# Refining a nanobody against a DUF1659 domain-containing protein

The starting design is a 115-residue nanobody modelled against a mostly helical surface of a DUF1659 domain-containing protein from Lachnotalea sp. AF33-28.

Target sequence: MKCAGKRRGWGRKMNKNHLIGTKELTYDNAHKMKLEYFLISEDRERTRSLYGIRIRKTVDARQVETETTPALSASRDFVEQMIYKLMVNTVTPITLYEVVDDLIG

Starting nanobody: QVQLQESGGGLVQPGGSLRLSCAASGSDFSKYIFGWYRQPPGKQREWVATINGDGDTVYADSVKGRFAISRDNAKNTVYLQMNDLKPEDTAVYYCNAFLGRASSWGQGTQVTVSS

Predicted structure:
């Protein structure tokens, strides 16, 4: 179970970004939004890796907005399954923390 | 709690098609997020596709354009239409349902694409 109430930070540099999936949407019949969903892993010289989530938003090939969670779990499978839920519900960087908090409770 | 039963698996030649069904019993079907996963021989289970209550879908890159997940809320059933099947699609296919933190899995159905 993840540690509630204490943020486990990534350093300024992420160890690995693993792209899980991409969602492209056209809205207002004029703008193209691209959402990229990443699994972030921290491979410190510890016995286990920790995993989190990053979402990157691009609008009309520009306007990059990015949000990254802290480390959420040592279970890769748990975090990946969370990402699939975020993707299907079109979660964006702005709402990422709110939705993740609801999922982990 | 939802109970899931997969069906529709079988033996098919490369390039062929199959439609998998996942019958769900229990209440609140329309609120669940459903997914299809598969476990190829000797490999770990991998994600295939997900569908939410509004019918929005997302797919793994390996199946985009070939597979289609859908749901029929009146029949409490989720489908996976698999077209242009390849030997690497050979796996046990599992249906999965999510509501909040709750997760349920079916028993799986075997799909074999002959070489």
């Amino acid at each position: 179970m993840k540690c509630a109430g204490k943020r486990r930070g990534w350093g300024r540099k992420m160890n690995k970004n693993h792209l899980i999936g991409t969602k492209e949407l056209t809205y207002d019949n004029a703008h193209k939004m691209k959402l990229e969903y990443f699994l972030i892993s921290e491979d410190r010289e510890r016995t286990r890796s920790l995993y989190g989530i990053r979402i990157r938003k691009t609008v009309d090939a520009r306007q990059v907005e990015t949000e990254t969670t802290p480390a959420l779990s040592a279970s890769r499978d748990f975090v990946e399954q969370m990402i699939y839920k975020l993707m299907v519900n079109t979660v964006t960087p702005i709402t990422l923390y709110e939705v993740v908090d609801d999922l982990i409770g | 709690q939802v109970q899931l039963q997969e069906s529709g698996g079988g033996l098919v030649q490369p390039g062929g098609s199959l439609r998998l069904s996942c019958a769900a019993s229990g209440s609140d079907f329309s609120k669940y997020i459903f997914g299809w996963y598969r476990q190829p021989p000797g490999k770990q289970r991998e994600w295939v596709a997900t569908i939410n209550g509004d019918g929005d879908t997302v797919y793994a890159d390996s199946v985009k354009g070939r597979f289609a997940i859908s749901r029929d809320n009146a029949k409490n059933t989720v489908y996976l239409q698999m077209n242009d099947l390849k030997p690497e699609d050979t796996a046990v296919y599992y249906c999965n349902a999510f509501l909040g933190r709750a997760s349920s899995w079916g028993q799986g159905t075997q799909v074999t694409v002959s070489s």

Numbering runs sequentially along each chain, with no antibody scheme. The nanobody's framework residues Y37 and W47 rest on target Y84. In CDR2, T50, N52 and V58 gather around target V88, while CDR3 reaches target K85 and I104.

All structures and binding effects here come from computation, not experiment. Each design makes replacements in the incumbent, the best nanobody so far, and is compared with it.

## Design 1: I51S and D56Y

Both original CDR2 residues only graze target V88. Predicted binding with this pair worsens. The nanobody adopts a different pose, where S51 has no steady contact and Y56 meets target Y27, M33 and K57, hydrogen-bonding to the last. These contacts apparently do not make up for leaving the original arrangement.

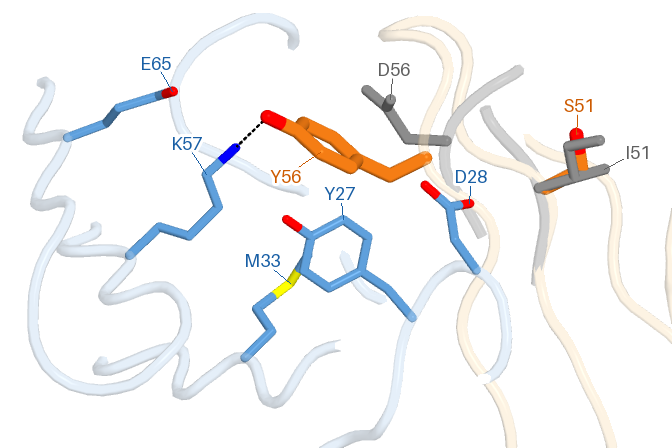
I51S and D56Y near target Y27, M33 and K57, with the old binder laid onto the new pose (old side chains gray, new ones orange, target residues blue). The close-ups each come from a single predicted structure, whose polar contacts are dashed; the description keeps to bonds found in a majority of the models.

## Design 2: N52L

N52 lies against target V88 and hydrogen-bonds to its backbone and to target N89. The variant's predicted engagement fades sharply, and no reliable pose emerges. Leucine is similar in size but has no polar side-chain group, so those hydrogen bonds probably matter.

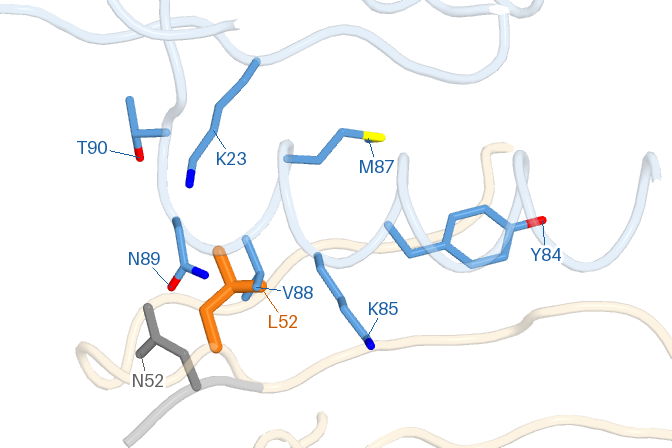
N52L laid onto the earlier pose, near target V88 and N89.

## Design 3: R101G

In CDR3, R101 leans on target I104 and hydrogen-bonds to its backbone. R101G is predicted to enhance affinity and becomes the incumbent. Glycine only brushes target L103, but nanobody F98 now packs against that leucine. Removing the long side chain may let the loop settle closer.

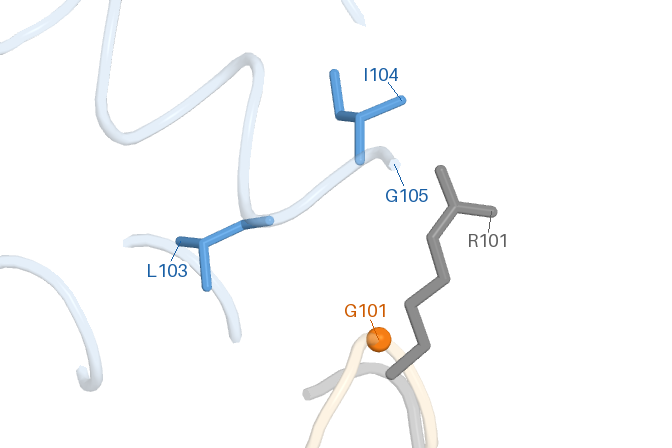
R101G beside target L103, I104 and G105.

## Design 4: T57S

T57 in CDR2 makes marginal contact with target V88. With T57S, predicted affinity is neither gained nor lost, and the incumbent stays. Serine is just as peripheral, suggesting that threonine's methyl group contributes little.

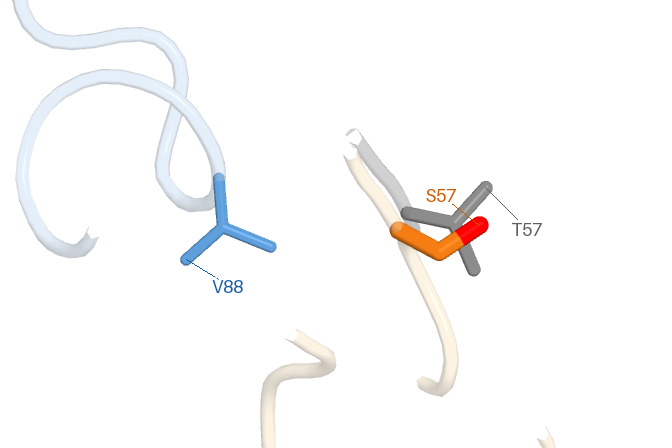
T57S near target V88.

## Design 5: I51D and D56Y

I51 and D56 both sit at the fringe of target V88. This variant is predicted to bind far less tightly than the incumbent and has no dependable pose. Position 51 usually faces into a nanobody's core, where a charge could be disruptive, though Y56 may share the blame.

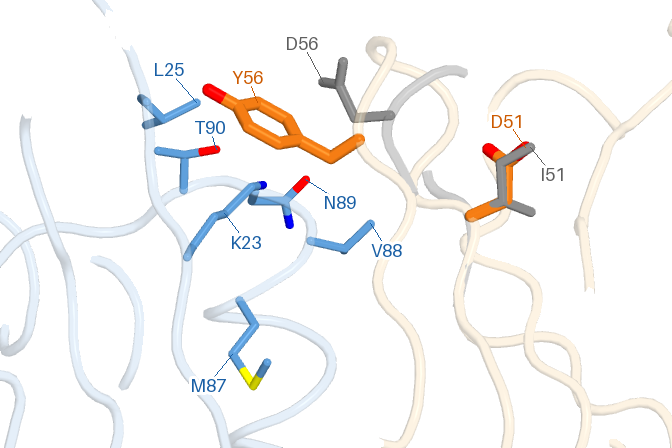
I51D and D56Y laid onto the earlier pose, near target M87, V88 and N89.

## Design 6: F98L

F98 in CDR3 packs against target K85 and L103. Carrying F98L, the nanobody is expected to bind worse. Leucine keeps K85 but loses L103, and a new hydrogen bond from nanobody S103 to target Q81 does not compensate. The smaller side chain seems unable to span the site.

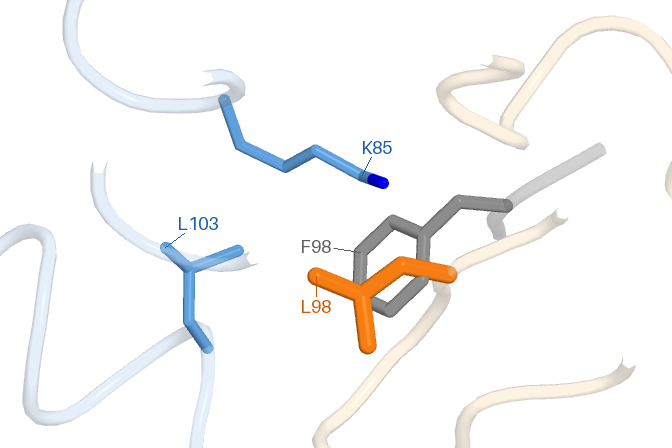
F98L with target K85 and L103.

## Design 7: T57S and F98W

T57 skims target V88, while F98 bridges target K85 and L103. Modelled binding improves, and the new incumbent keeps both replacements.

W98 contacts target F78, Q81, M82, K85 and L103, and hydrogen-bonds to the L103 backbone. Nanobody S103 gains a hydrogen bond to Q81, while nanobody Y37 loses contact with it. Since T57S alone made little difference, tryptophan probably supplies the gain: its broad ring covers more nonpolar surface and carries an NH donor.

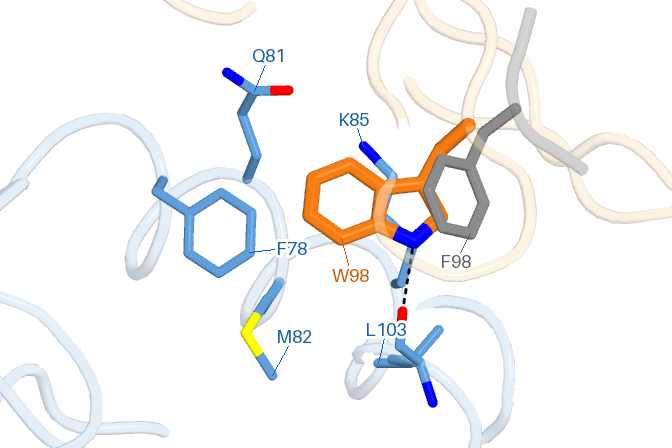
F98W among target F78, Q81, M82, K85 and L103.

## Design 8: G101K

In this incumbent, G101 forms a backbone-to-backbone hydrogen bond with target L103. The G101K variant's predicted engagement falls steeply. Lysine rests on target G105, and although nanobody N52 gains a bond to the target V88 backbone, nanobody W98 and S103 lose their hydrogen bonds. As with arginine, a long side chain may keep the loop from seating closely.

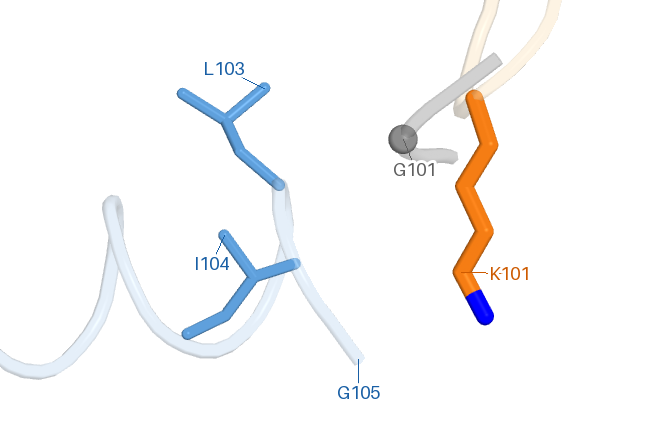
G101K beside target L103, I104 and G105.

## Design 9: I33T

I33 in CDR1 packs against target K85. I33T is predicted to reduce affinity. Threonine still reaches K85, but nanobody W98 loses its hydrogen bond to target L103. The larger, nonpolar isoleucine may help hold the tryptophan in position.

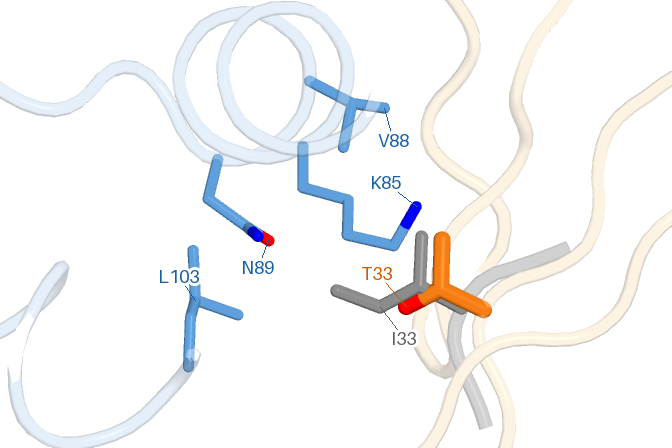
I33T near target K85, V88, N89 and L103.

## Design 10: W98E

W98 spans the target patch formed by F78, Q81, M82, K85 and L103. As a result of W98E, much predicted affinity is lost. Glutamate forms a salt bridge with K85, but the pose shifts and nanobody G101 and S103 lose their hydrogen bonds. One charge pair seems a poor trade for broad nonpolar packing.

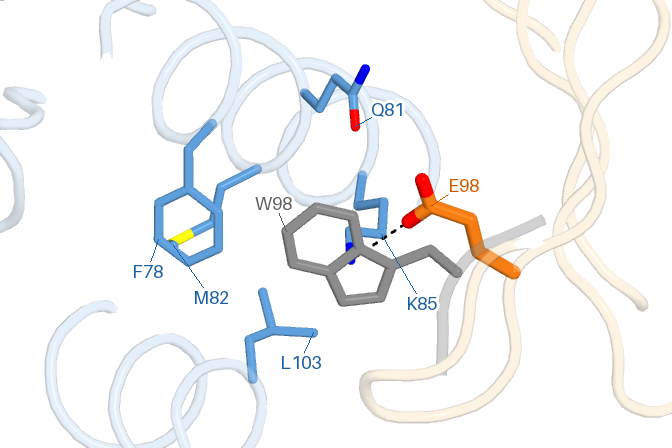
W98E with target F78, Q81, M82, K85 and L103.

## Design 11: I33T and G100Y

I33 touches target K85, and G100 in CDR3 lightly skirts target residues D102 through G105. This variant is expected to bind less tightly than the incumbent. T33 keeps K85 and Y100 only grazes target L103 and I104, while nanobody W98 loses target M82 and its hydrogen bond to L103. I33T was already unfavorable alone, so tyrosine evidently offers no rescue.

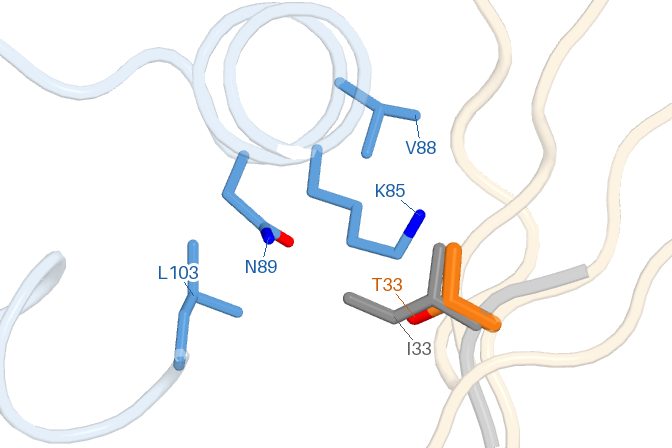
I33T near target K85, V88, N89 and L103.

## Design 12: V58I and S103L

V58 sits on target M87 and V88, and nanobody S103 hydrogen-bonds to target Q81. Carrying both replacements, the nanobody binds worse in the model. I58 adds contact with target Y84, but nanobody Y37 trades Y84 for Q81. The leucine at 103 cannot make serine's hydrogen bond and hardly reaches Q81. Either replacement could be responsible.

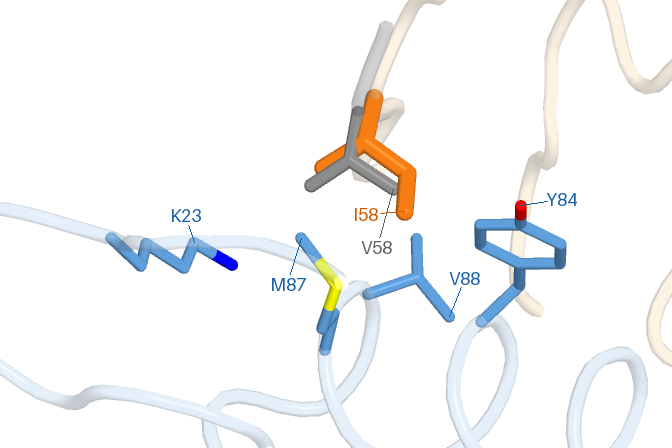
V58I with target K23, Y84, M87 and V88.

## Design 13: W98L

W98 covers the patch between target F78 and L103, bonding to the latter's backbone. Predicted binding with W98L worsens greatly. Leucine retains only target K85, suggesting that hydrophobicity is not enough without the ring's reach and hydrogen bond.

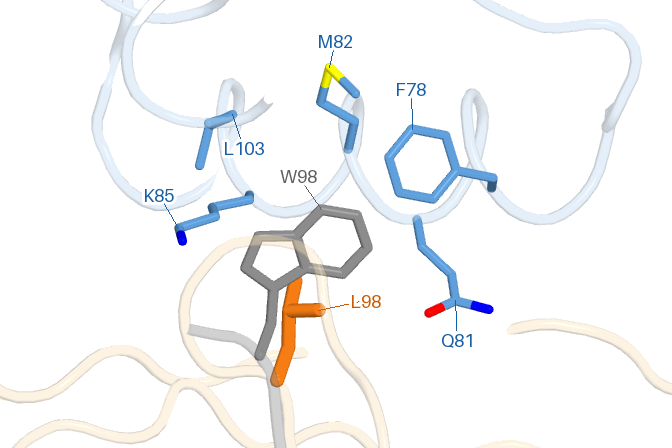
W98L with target F78, Q81, M82, K85 and L103.

## Design 14: I51R and S57G

I51 and S57 each make only glancing contact with target V88. The variant's predicted engagement drops heavily, leaving no trustworthy pose. Arginine at a normally buried position could distort CDR2, and glycine could loosen it, but their effects cannot be separated.

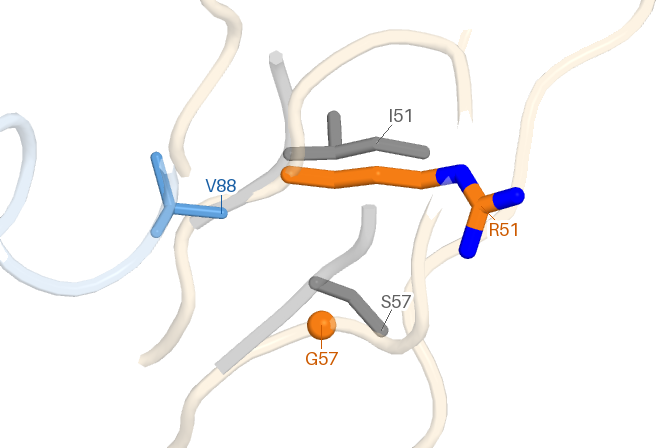
I51R and S57G near target V88.

## Design 15: A102V

A102 in CDR3 has no steady contact with the target. A102V is predicted to enhance affinity and becomes the incumbent. Valine has no steady contact either, so the contacts leave the gain unexplained. Its branched side chain might restrict the loop to a useful shape.

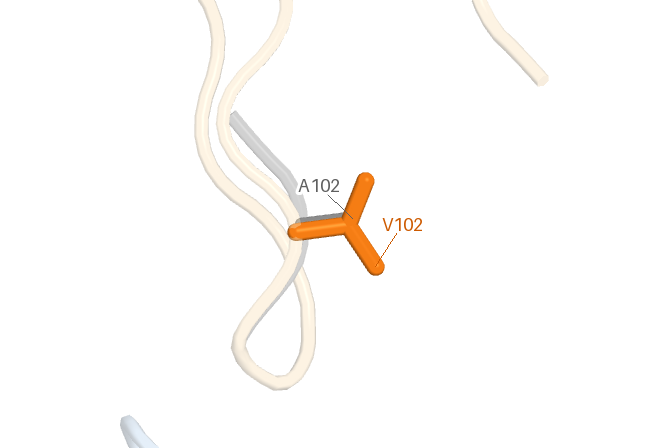
A102V, with no target residue close enough to be drawn.

## Design 16: I33V and G101P

I33 packs on target K85, and G101 now makes backbone hydrogen bonds with both target L103 and I104. With these replacements, a great deal of predicted affinity is lost. V33 keeps K85, P101 rests on target G105, and nanobody W98 and S103 lose their hydrogen bonds. Proline is the likelier cause because it lacks a backbone NH and restricts the loop, but it is not tested alone.

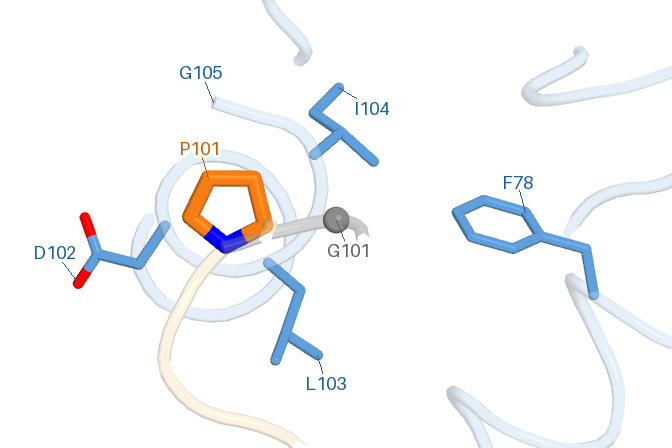
G101P near target D102, L103, I104 and G105.

## Design 17: S103N

Nanobody S103 hydrogen-bonds to target Q81. The S103N variant is predicted to bind less tightly than the incumbent. Asparagine keeps a bond to Q81, but nanobody T50 loses contact with target Y84. The extra bulk may nudge the interface, so polarity alone seems insufficient.

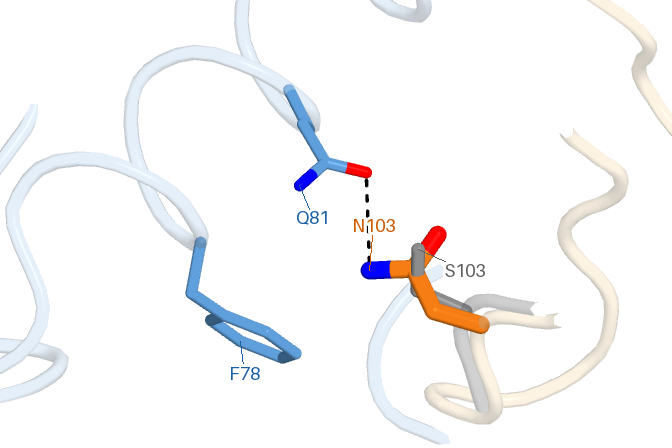
S103N beside target F78 and Q81.

## Design 18: V58Y and N96Y

V58 packs against target K23, M87 and V88, while N96 in CDR3 lightly touches target Q81 and K85. Carrying both tyrosines, the nanobody is expected to bind far worse, and no convincing pose is found. Either large ring could crowd the interface.

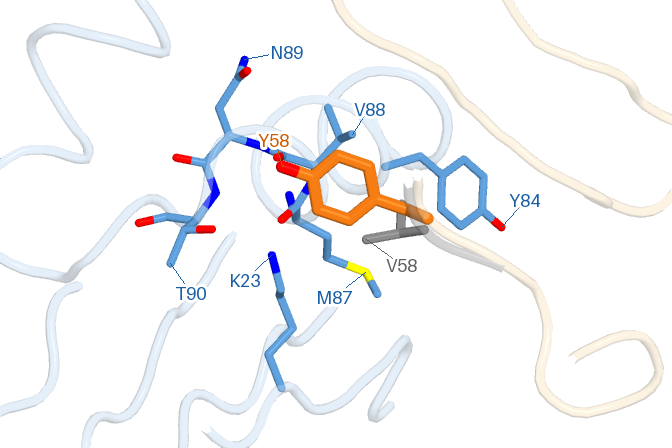
V58Y laid onto the earlier pose, near target K23, Y84, M87 and V88.

## The final nanobody

The best overall is design 15, which carries T57S, F98W, R101G and A102V. It has a confidently modelled interface and is predicted to bind far better than the start.

Final sequence: QVQLQESGGGLVQPGGSLRLSCAASGSDFSKYIFGWYRQPPGKQREWVATINGDGDSVYADSVKGRFAISRDNAKNTVYLQMNDLKPEDTAVYYCNAWLGGVSSWGQGTQVTVSS

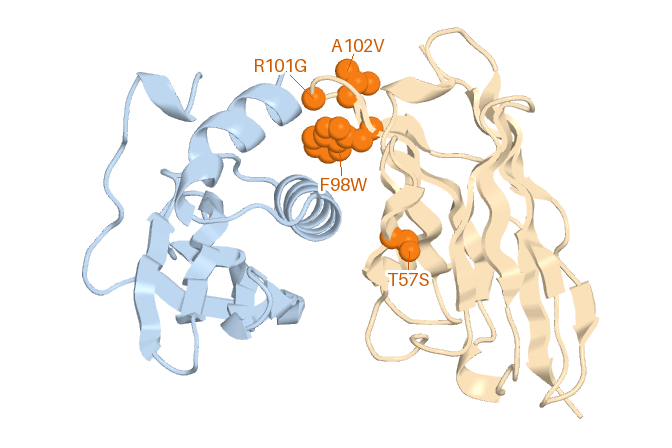
The final complex, with the target pale blue, the nanobody pale orange and side chains that differ from the start as orange spheres.

## What this target wants

The predictions favor a large aromatic residue at nanobody position 98. Tryptophan does best, covering target F78, Q81, M82, K85 and L103 and bonding to the L103 backbone. They also favor glycine at 101, whose backbone pairs with target L103 and I104, valine over alanine at 102, and a small polar serine at 103 facing target Q81.

Elsewhere, the favored interface keeps nonpolar I33 against target K85, N52 bonding to target N89, and compact T50 and V58 around target V88. Framework Y37 and W47 cover target Y84, and framework R45 forms a salt bridge with target D77. Position 57 accepts serine or threonine.

The predictions argue against smaller or charged residues at 98, long side chains at 101, threonine at 33 and leucine at 52. Polar or charged residues at 51, proline at 101 and added bulk at 58 or 96 also look risky, though these appear only in paired replacements.